Side-chain changes in an antibody against a Prevotella Fic family protein

The target was a Fic family protein from Prevotella, possibly just one domain of it.

Target sequence: MMPTSNHQQKEVLTALLTGERHIQKLMNVCGYKDRDSFRKSVLNVMIEKEWVTMTLPDKPKSKSQRYVITEKDKKEI

Starting antibody Fv, with its heavy (HC) and light (LC) chains each numbered sequentially: VH: EVQLVESGGGLVKPGGSLRLSCAASGYTSDFVPFHWVRQAPGKGLEWIGYILPLFGISHYNEKFKTRFTISVDKAKNSAYLQMNSLRAEDTAVYYCTRQGDTSDDFEYWGQGTLVTVSS VL: DIQMTQSPSSLSASVGDRVTITCRASEDIYDSLAWYQQKPGKVPKLLIYDADKLQTGVPSRFSGTGSGTDYTLTISSLQPEDVATYFCQQSLSVPYTFGQGTKLEIK

Backbone model:
């Protein structure tokens, strides 16, 4: 069963099912312009649920930071 | 081995409609989008849109959104492009594509199906 | 829409030459850039993804570089079988857009 009915969470998962992505890509698929709003409303929620994780967790603001779907989330799909 | 086969192309008069099909084999994942891309004779590539079978999420190039609809049949591992109100400028080879294990890049391409819109 | 400006539109080179093709995006695309090769009469083939990563099965003479808005495809030593049209493509933002193509010929 799909773990979320939230459309924006589905957009993020859709982008991440085929690889890791920069936050700007995730914002674009969700229609967000403001990065802080996107982090609060969508991304951090998904990270807290362990659906998404950072590739560079020790450097959260790195320009090289990418986001990836977790093995836990892959199994629940 | 992943294969994509388009069909449904042909000759149609302006104002007509066609439905293109893309049958996928060897890679039957609902987790990977189907994309449609076209190429007019002697011209470049133009992205039309995609659909993800798992969620039914789709995105379109706004240029086509009012006339073209992408759909998927998960049981048949197939995607479709419904084209309405066709114009001469829609004459092109239409490709079905899918990503592989890489980011949004099109690793797999079908052979294409030709659509000719002419009086 | 993010416009992709590719140059040159065509070029002619000799076997063994180093060939470069450039692609400029109208805004930052965060390395979301692919390069495709289309040989005459064939379908496009992915060469490079994420700006600088070589697709499996692609000869190592192909490489990609760049960041931000400026990207380059390089063929280090041109071979006869590299006659093709080359396209760049951004995938940061819908609609995904391609460059107009670079037709590469052998002298």
């Amino acid at each position: 069963m799909m773990p979320t009915s939230n459309h924006q969470q589905k957009e993020v998962l859709t982008a991440l099912l085929t690889g890791e992505r920069h936050i700007q890509k995730l914002m674009n698929v969700c229609g967000y312009k403001d990065r802080d709003s996107f982090r609060k409303s969508v991304l951090n929620v998904m990270i807290e649920k362990e659906w998404v994780t950072m590739t560079l967790p020790d450097k959260p603001k790195s320009k090289s930071q990418r986001y990836v779907i977790t093995e836990k989330d892959k199994k629940e799909i | 081995e992943v294969q994509l086969v388009e069909s449904g192309g042909g000759l149609v008069k302006p104002g007509g409609s066609l439905r293109l099909s893309c049958a996928a084999s060897g890679y039957t994942s609902d987790f990977v989008p189907f994309h449609w891309v076209r190429q007019a004779p002697g011209k470049g590539l133009e992205w039309i849109g995609y659909i993800l079978p798992l969620f039914g999420i789709s995105h379109y190039n706004e240029k086509f959104k009012t006339r073209f609809t992408i759909s998927v049949d998960k049981a048949k591992n197939s995607a479709y492009l419904q084209m309405n109100s066709l114009r001469a400028e829609d004459t092109a080879v239409y490709y079905c594509t899918r990503q592989g294990d890489t980011s949004d890049d099109f690793e797999y391409w079908g052979q294409g199906t030709l659509v000719t819109v002419s009086s | 829409d993010i416009q992709m400006t590719q140059s040159p539109s065509s070029l002619s080179a000799s076997v063994g030459d180093r060939v470069t093709i450039t692609c400029r995006a109208s805004e930052d695309i965060y390395d979301s850039l692919a390069w495709y090769q289309q040989k005459p009469g064939k379908v496009p083939k992915l060469l490079i993804y994420d700006a600088d990563k070589l697709q499996t099965g692609v000869p190592s003479r192909f490489s990609g570089t760049g960041s931000g808005t400026d990207y380059t495809l390089t063929i280090s030593s041109l071979q006869p079988e590299d006659v093709a049209t080359y396209f760049c493509q951004q995938s940061l933002s819908v609609p995904y857009t391609f460059g107009q193509g670079t037709k590469l010929e052998i002298k």

All structures and binding effects described here came from computation, not measurement.

HC p.Phe31Tyr + LC p.Leu92Ile was predicted to make binding stronger. Like phenylalanine, HC Tyr31 lay against target Leu17 and Ile77, but its hydroxyl allowed an added hydrogen bond to the Ile77 backbone. LC Ile92 kept leucine's contacts with target Gln24 and Lys25 and its backbone hydrogen bond to target Asn28. The new bond was a plausible source of the gain, though neither change was tested alone. This variant became the parent sequence.

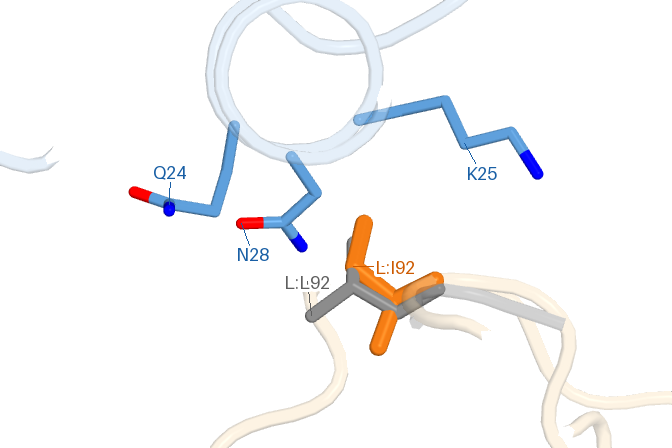
LC p.Leu92Ile beside target Gln24, Lys25 and Asn28, with the old side chain gray, the new one orange and target residues blue. Throughout, dashed lines are the polar contacts of just the one model drawn; a bond that most other predictions lack is treated as absent in the text.

One would expect the HC p.Tyr31Leu + HC p.Ile57Val variant, compared with the parent sequence, to bind far more weakly. HC Leu31 lost the hydrogen bond and only grazed target Leu17 and Ile77. In CDR-H2, HC Ile57 had rested against target His7, Lys10 and Glu11, whereas the shorter valine met Lys10 and Thr14. Trimming both side chains may have loosened the fit, and the variant was dropped.

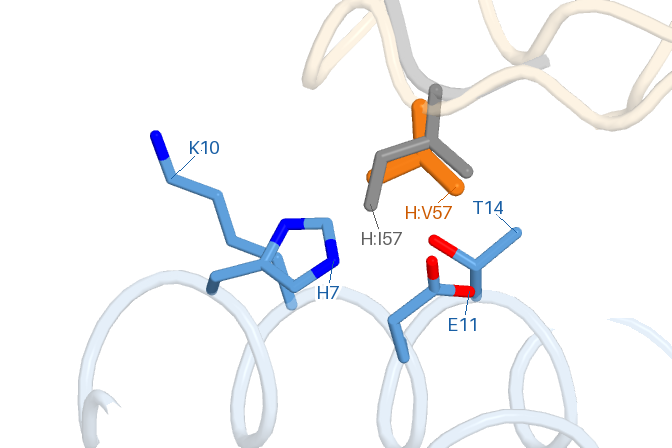
HC p.Ile57Val with target His7, Lys10, Glu11 and Thr14.

With HC p.Pro33His + HC p.His59Tyr, recognition of the target was predicted to deteriorate sharply. HC Pro33 had sat lightly against target Thr18, and HC His59 had hydrogen-bonded to target Glu11. The variant could not be placed reliably on the target, so its contacts were unknown. Both replacements were larger, making crowding one possible cause. The parent sequence stayed.

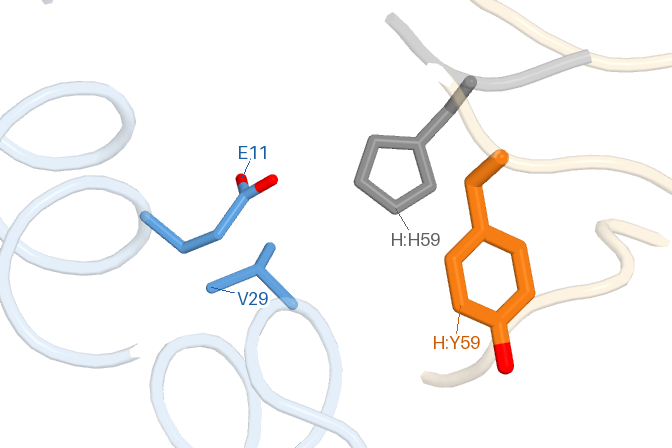
HC p.His59Tyr with target Glu11 and Val29.

HC p.Tyr50Gln + LC p.Ile92Asn made predicted binding much weaker and was discarded. HC Tyr50 had only brushed target Glu11 and Thr14, while LC Ile92 had leaned on target Gln24 and Lys25. No dependable complex emerged. Polar amides may have been poor substitutes for an aromatic ring and an aliphatic side chain, but their effects could not be separated.

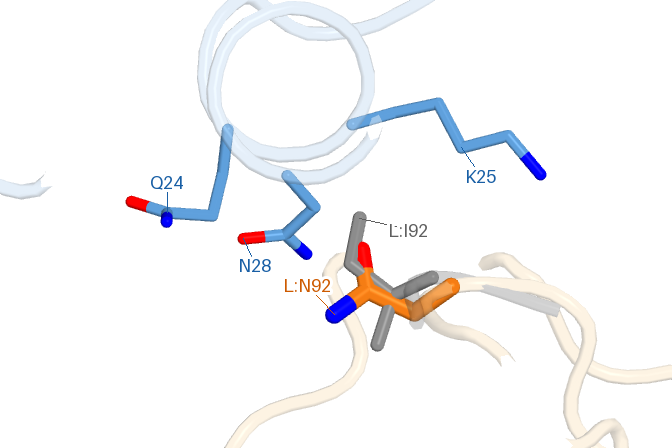
LC p.Ile92Asn with target Gln24, Lys25 and Asn28.

The HC p.Leu54Val + LC p.Asp31Lys variant was expected to bind more weakly than the parent sequence. HC Leu54 had nestled against target Ile77, but valine barely reached Ile77 or Leu17. LC Asp31 had made slight contact with target Arg66, whereas lysine found no stable partner, perhaps because like charges repel. Neither change was kept.

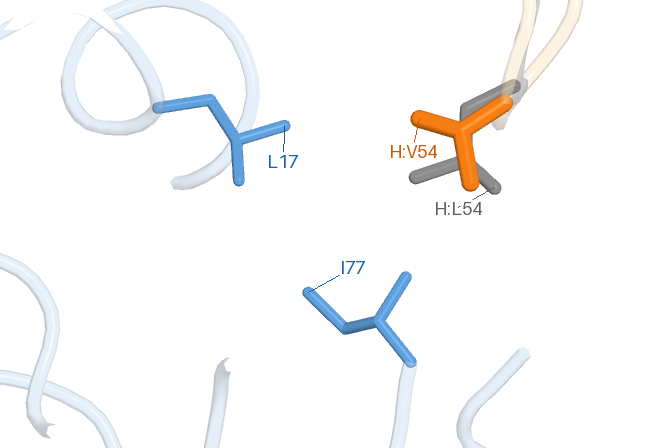
HC p.Leu54Val with target Leu17 and Ile77.

After HC p.Asp101Arg + LC p.Ile92Val, modelled recognition continued essentially unaltered. HC residue 101 only skimmed target Thr18 and Gly19 with either charge, suggesting that charge mattered little there. LC Val92 preserved isoleucine's contacts with target Gln24, Lys25 and Asn28, so a smaller branched side chain seemed adequate. With no gain, the parent sequence stood.

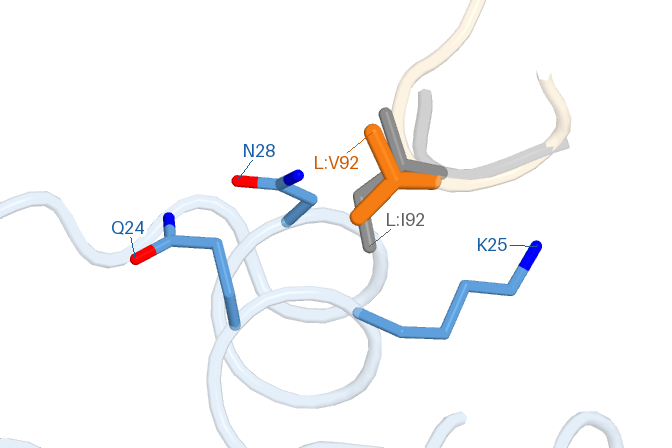
LC p.Ile92Val with target Gln24, Lys25 and Asn28.

HC p.Tyr31Leu + HC p.Ser58Ile made little difference to computed binding and was not adopted. HC Leu31 again lacked the hydrogen bond, but this time sat properly against target Leu17 and Ile77. HC residue 58 had no lasting target contact before or after. The bond therefore looked dispensable, and the earlier large loss could not be blamed simply on leucine.

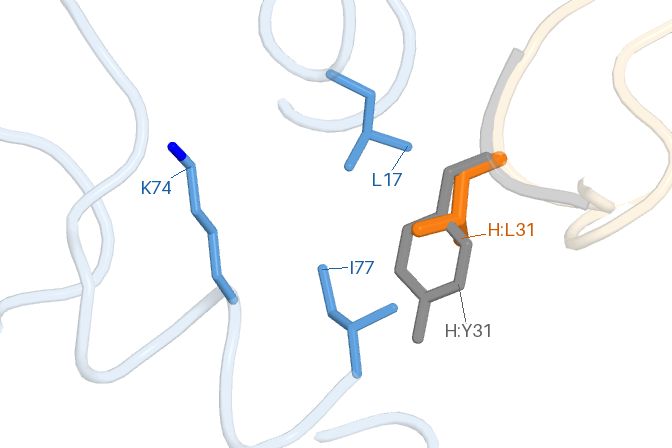
HC p.Tyr31Leu with target Leu17, Lys74 and Ile77.

One would expect HC p.Pro33Glu + HC p.Tyr50Trp to bind far less tightly than the parent sequence. The original HC residues had lightly touched the target, Pro33 at Thr18 and Tyr50 at Glu11 and Thr14. The variant's binding position was uncertain, and it was set aside. Light contact need not mean spare room: these residues may have supported neighboring loops in ways that a carboxylate or a larger ring could not.

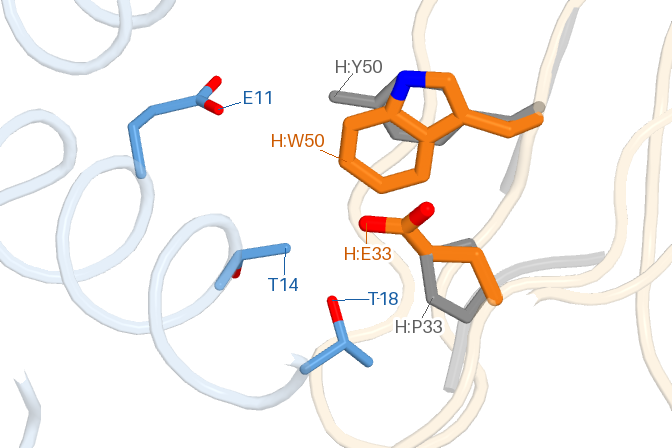
HC p.Tyr50Trp + HC p.Pro33Glu with target Glu11, Thr14 and Thr18.

When HC p.Phe55Asp + LC p.Ile92Tyr was introduced, predicted recognition deteriorated severely. HC Phe55 had covered target Lys10 and Leu13, a suitable site for a ring because lysine's stem is also nonpolar. Aspartate offered little such surface, and LC Tyr92 may have been too bulky beside target Gln24 and Lys25. No trustworthy complex was available to check either idea, and the parent sequence remained.

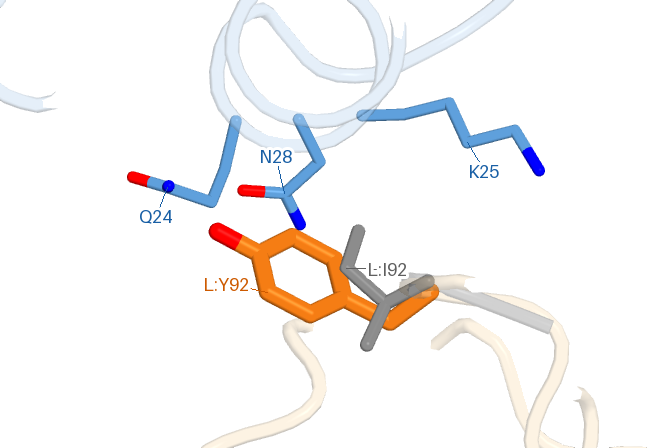
LC p.Ile92Tyr, laid onto the earlier design's pose, with target Gln24, Lys25 and Asn28.

HC p.Thr102Ser + HC p.Ser103Trp was predicted to weaken binding. In CDR-H3, HC Ser102 lost threonine's faint contact with target Thr18 and Gly19. HC Trp103 lay against target Gly19 and Glu20, but serine's backbone-to-backbone hydrogen bond with Thr18 disappeared, as did the salt bridge from HC Asp104 to target Lys25. The added surface apparently did not repay the lost polar bonds, and both changes were abandoned.

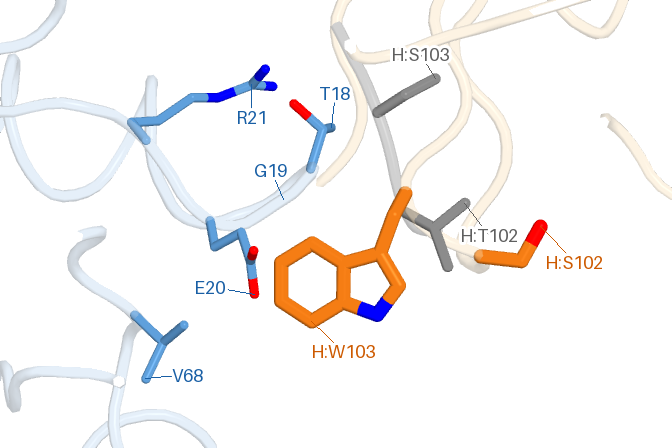
HC p.Ser103Trp + HC p.Thr102Ser with target Thr18, Gly19, Glu20, Arg21 and Val68.

Compared with the parent sequence, the HC p.Tyr50Arg + LC p.Ile92Val variant was expected to bind much more weakly. It had no well-defined position on the target and was rejected. Because LC Val92 had been tolerated earlier, suspicion fell on HC Arg50. Although target Glu11 was nearby, a flexible positive side chain apparently could not stand in for tyrosine.

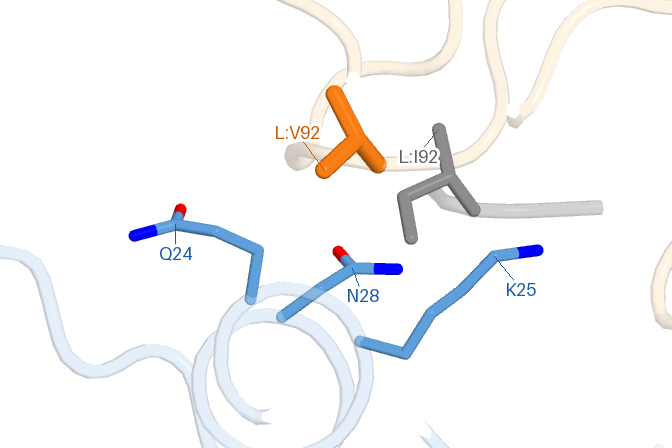
LC p.Ile92Val with target Gln24, Lys25 and Asn28.

With HC p.Phe55Leu + LC p.Tyr30Phe, computed recognition fell steeply. The changes removed the HC ring that met target Lys10 and Leu13 and the hydroxyl of the LC ring that met target His22 and Gln24. Both looked conservative, yet the complex could not be modelled with confidence, leaving the cause unresolved. The parent sequence was retained.

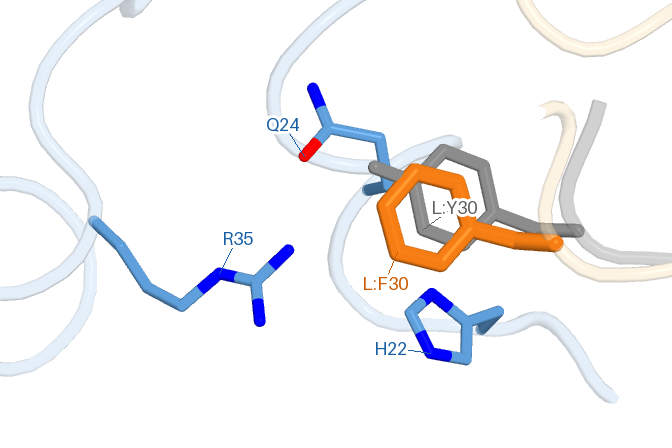
LC p.Tyr30Phe with target His22, Gln24 and Arg35.

HC p.Ile57Val + HC p.Gly100Leu made modelled binding weaker and was not carried forward. HC Val57 again exchanged target His7 and Glu11 for Thr14 while keeping Lys10. HC Leu100 lost glycine's slight contact with target Thr18. Elsewhere, HC Pro33 settled against Thr18, but HC Asp104 no longer rested on target Arg21. Both variants containing HC Val57 had now fared worse, which cast doubt on valine without isolating it.

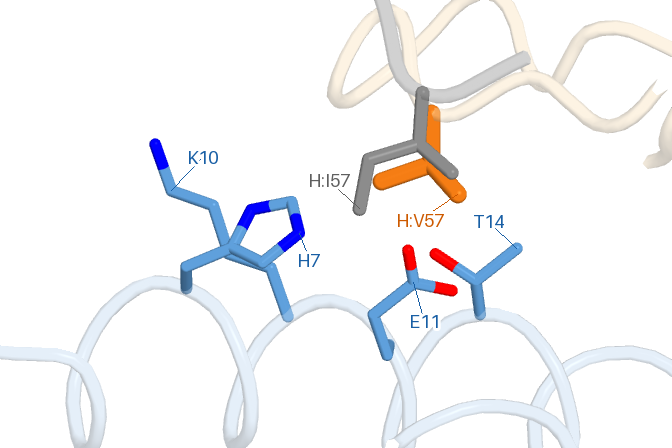
HC p.Ile57Val with target His7, Lys10, Glu11 and Thr14.

One would expect the HC p.Val32Pro + HC p.Ile57Thr variant to bind far more weakly than the parent sequence. HC Pro32 lost valine's contact with target Thr18, and HC Thr57 kept only a glancing contact with target Glu11. HC Tyr31 also let go of target Ile77, and HC Phe55 of target Leu13. Proline restricts the backbone, so a distorted CDR-H1 might explain such widespread losses. The variant was dropped.

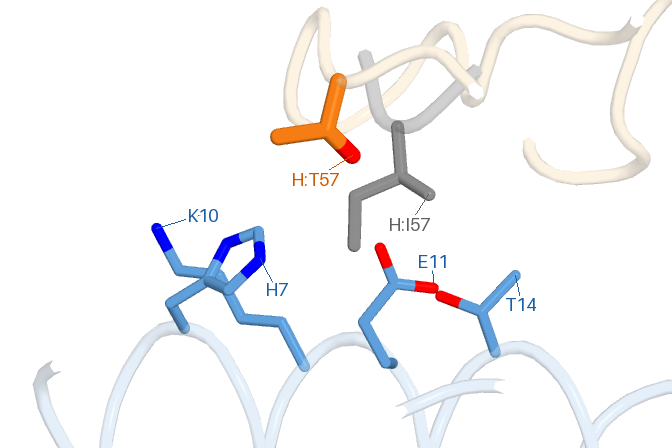
HC p.Ile57Thr with target His7, Lys10, Glu11 and Thr14.

Once HC p.Ile57Thr + HC p.Asp105Gly was made, recognition was predicted to improve. HC Thr57 gave up isoleucine's contact with target His7 but kept Lys10 and Glu11, and it hydrogen-bonded to target Thr14, which the similarly sized valine could not do. HC residue 105 had no steady target contact in either form, though glycine may have let CDR-H3 adjust, since HC Gln99 gained a hydrogen bond to target Thr18. The result pointed toward proline as the preceding variant's problem. This variant became the parent sequence.

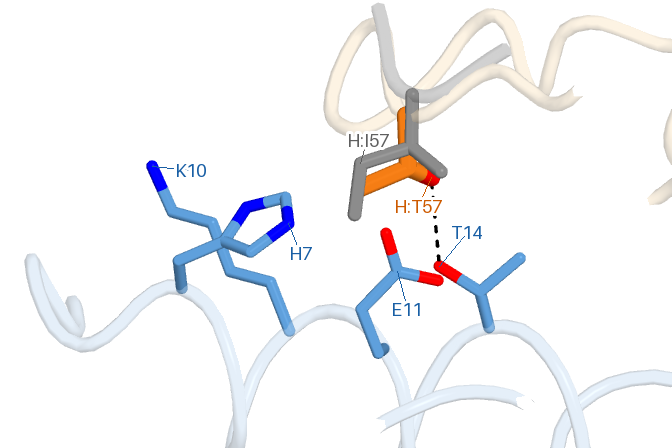
HC p.Ile57Thr with target His7, Lys10, Glu11 and Thr14.

HC p.Leu52Trp + LC p.Tyr30Phe was predicted to make binding much weaker. HC Trp52 extended leucine's contact with target Thr14 to Ala15 and Thr18. However, HC Tyr31 lost its hydrogen bond to target Ile77, HC Val32 left Thr18, and HC Phe55 left target Leu13, as though the large ring had wedged the surfaces apart. LC Phe30 still met target His22 and Gln24, but having appeared in two poor variants, it could not be cleared. Neither change was kept.

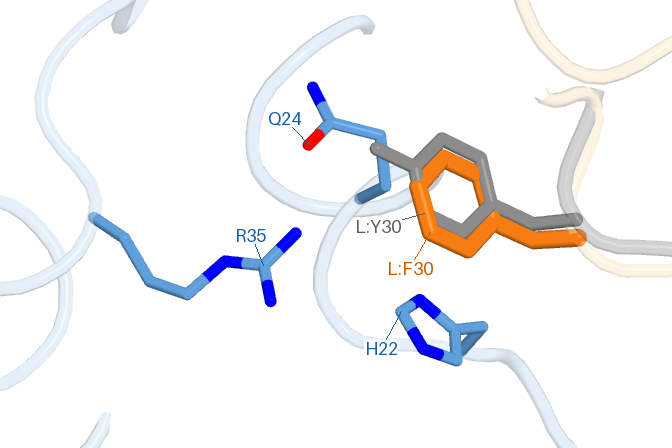
LC p.Tyr30Phe with target His22, Gln24 and Arg35.

The HC p.Gly100Phe + LC p.Asp31Glu variant was expected to bind more tightly than the parent sequence. One carbon longer than aspartate, LC Glu31 turned a marginal contact with target Arg66 into a salt bridge, a plausible contribution. HC Phe100 only brushed target Leu17 and Thr18, but nearby contacts shifted. HC Pro33 settled on Thr18, HC Ser103 gained a hydrogen bond to it, and HC Thr57 drew closer against target Thr14. Meanwhile, HC Val32 lost its contact with Thr18 and HC Gln99 its hydrogen bond. Both changes entered the parent sequence.

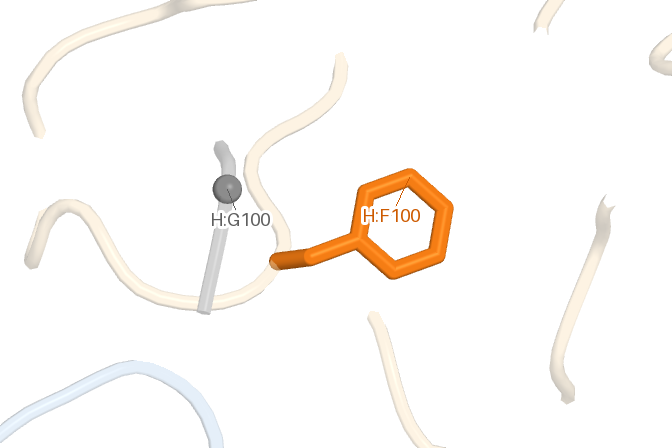
HC p.Gly100Phe, with no target residue close enough to be drawn.

With LC p.Tyr30Asp + LC p.Ser93Glu, predicted recognition deteriorated greatly. LC Tyr30 had lain against target His22 and Gln24, and LC Ser93 against target Asn28. No reliable complex was obtained, and the variant was discarded. Losing the ring or placing carboxylates against these neutral partners may have been costly.

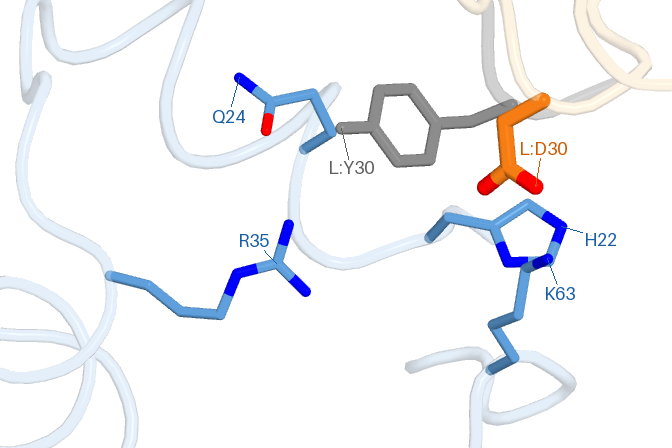
LC p.Tyr30Asp with target His22, Gln24, Arg35 and Lys63.

The best design overall carried HC p.Phe31Tyr + HC p.Ile57Thr + HC p.Gly100Phe + HC p.Asp105Gly + LC p.Asp31Glu + LC p.Leu92Ile. It was predicted to bind far better than the starting antibody, through a confidently modelled interface.

Final sequence: VH: EVQLVESGGGLVKPGGSLRLSCAASGYTSDYVPFHWVRQAPGKGLEWIGYILPLFGTSHYNEKFKTRFTISVDKAKNSAYLQMNSLRAEDTAVYYCTRQFDTSDGFEYWGQGTLVTVSS VL: DIQMTQSPSSLSASVGDRVTITCRASEDIYESLAWYQQKPGKVPKLLIYDADKLQTGVPSRFSGTGSGTDYTLTISSLQPEDVATYFCQQSISVPYTFGQGTKLEIK

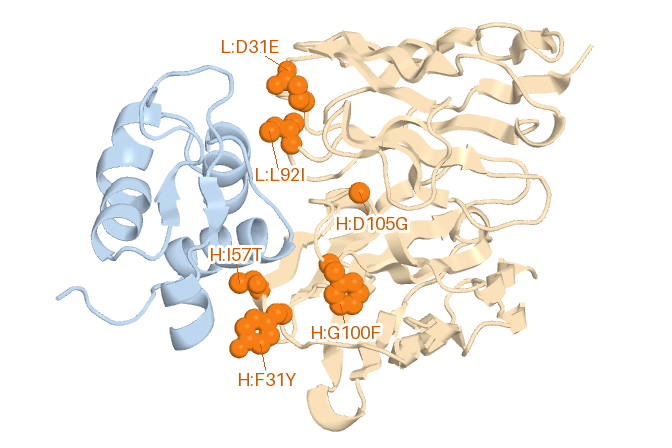
The whole final complex, with the target pale blue, the antibody pale orange and side chains that differ from the start as orange spheres.

Although changes were always tested in pairs, the predictions favored a consistent arrangement. Along the target helix from Lys10 to Thr18, they favored aromatic HC Phe55 over Lys10 and Leu13, moderately sized HC Leu52 against Thr14, and hydrogen-bonding side chains at HC Thr57 and His59 for Thr14 and Glu11. Target Leu17 and Ile77 suited a hydrophobic residue at HC 31, with tyrosine adding a hydrogen bond. Target Thr18 was held by HC Pro33, Gln99 and the backbone of HC Thr102 and Ser103.

Around the target's next loop and helix, the predictions favored matched charges: HC Asp104 for target Arg21 and Lys25, LC Lys53 for target Glu20, and LC Glu31 for the more distant target Arg66. LC Tyr30 covered target His22 and Gln24, while LC Tyr96 and the LC Ser91 backbone hydrogen-bonded to target Lys25. A branched aliphatic residue at LC 92 and a small serine at LC 93 suited target Gln24, Lys25 and Asn28.

The predictions argued against variants that replaced HC Pro33, Tyr50 or Phe55 or LC Tyr30, put proline at HC 32 or valine at HC 57, placed tryptophan at HC 52 or 103, or brought a positive charge to LC 31. They favored adding well-placed hydrogen bonds and salt bridges while preserving the existing fit.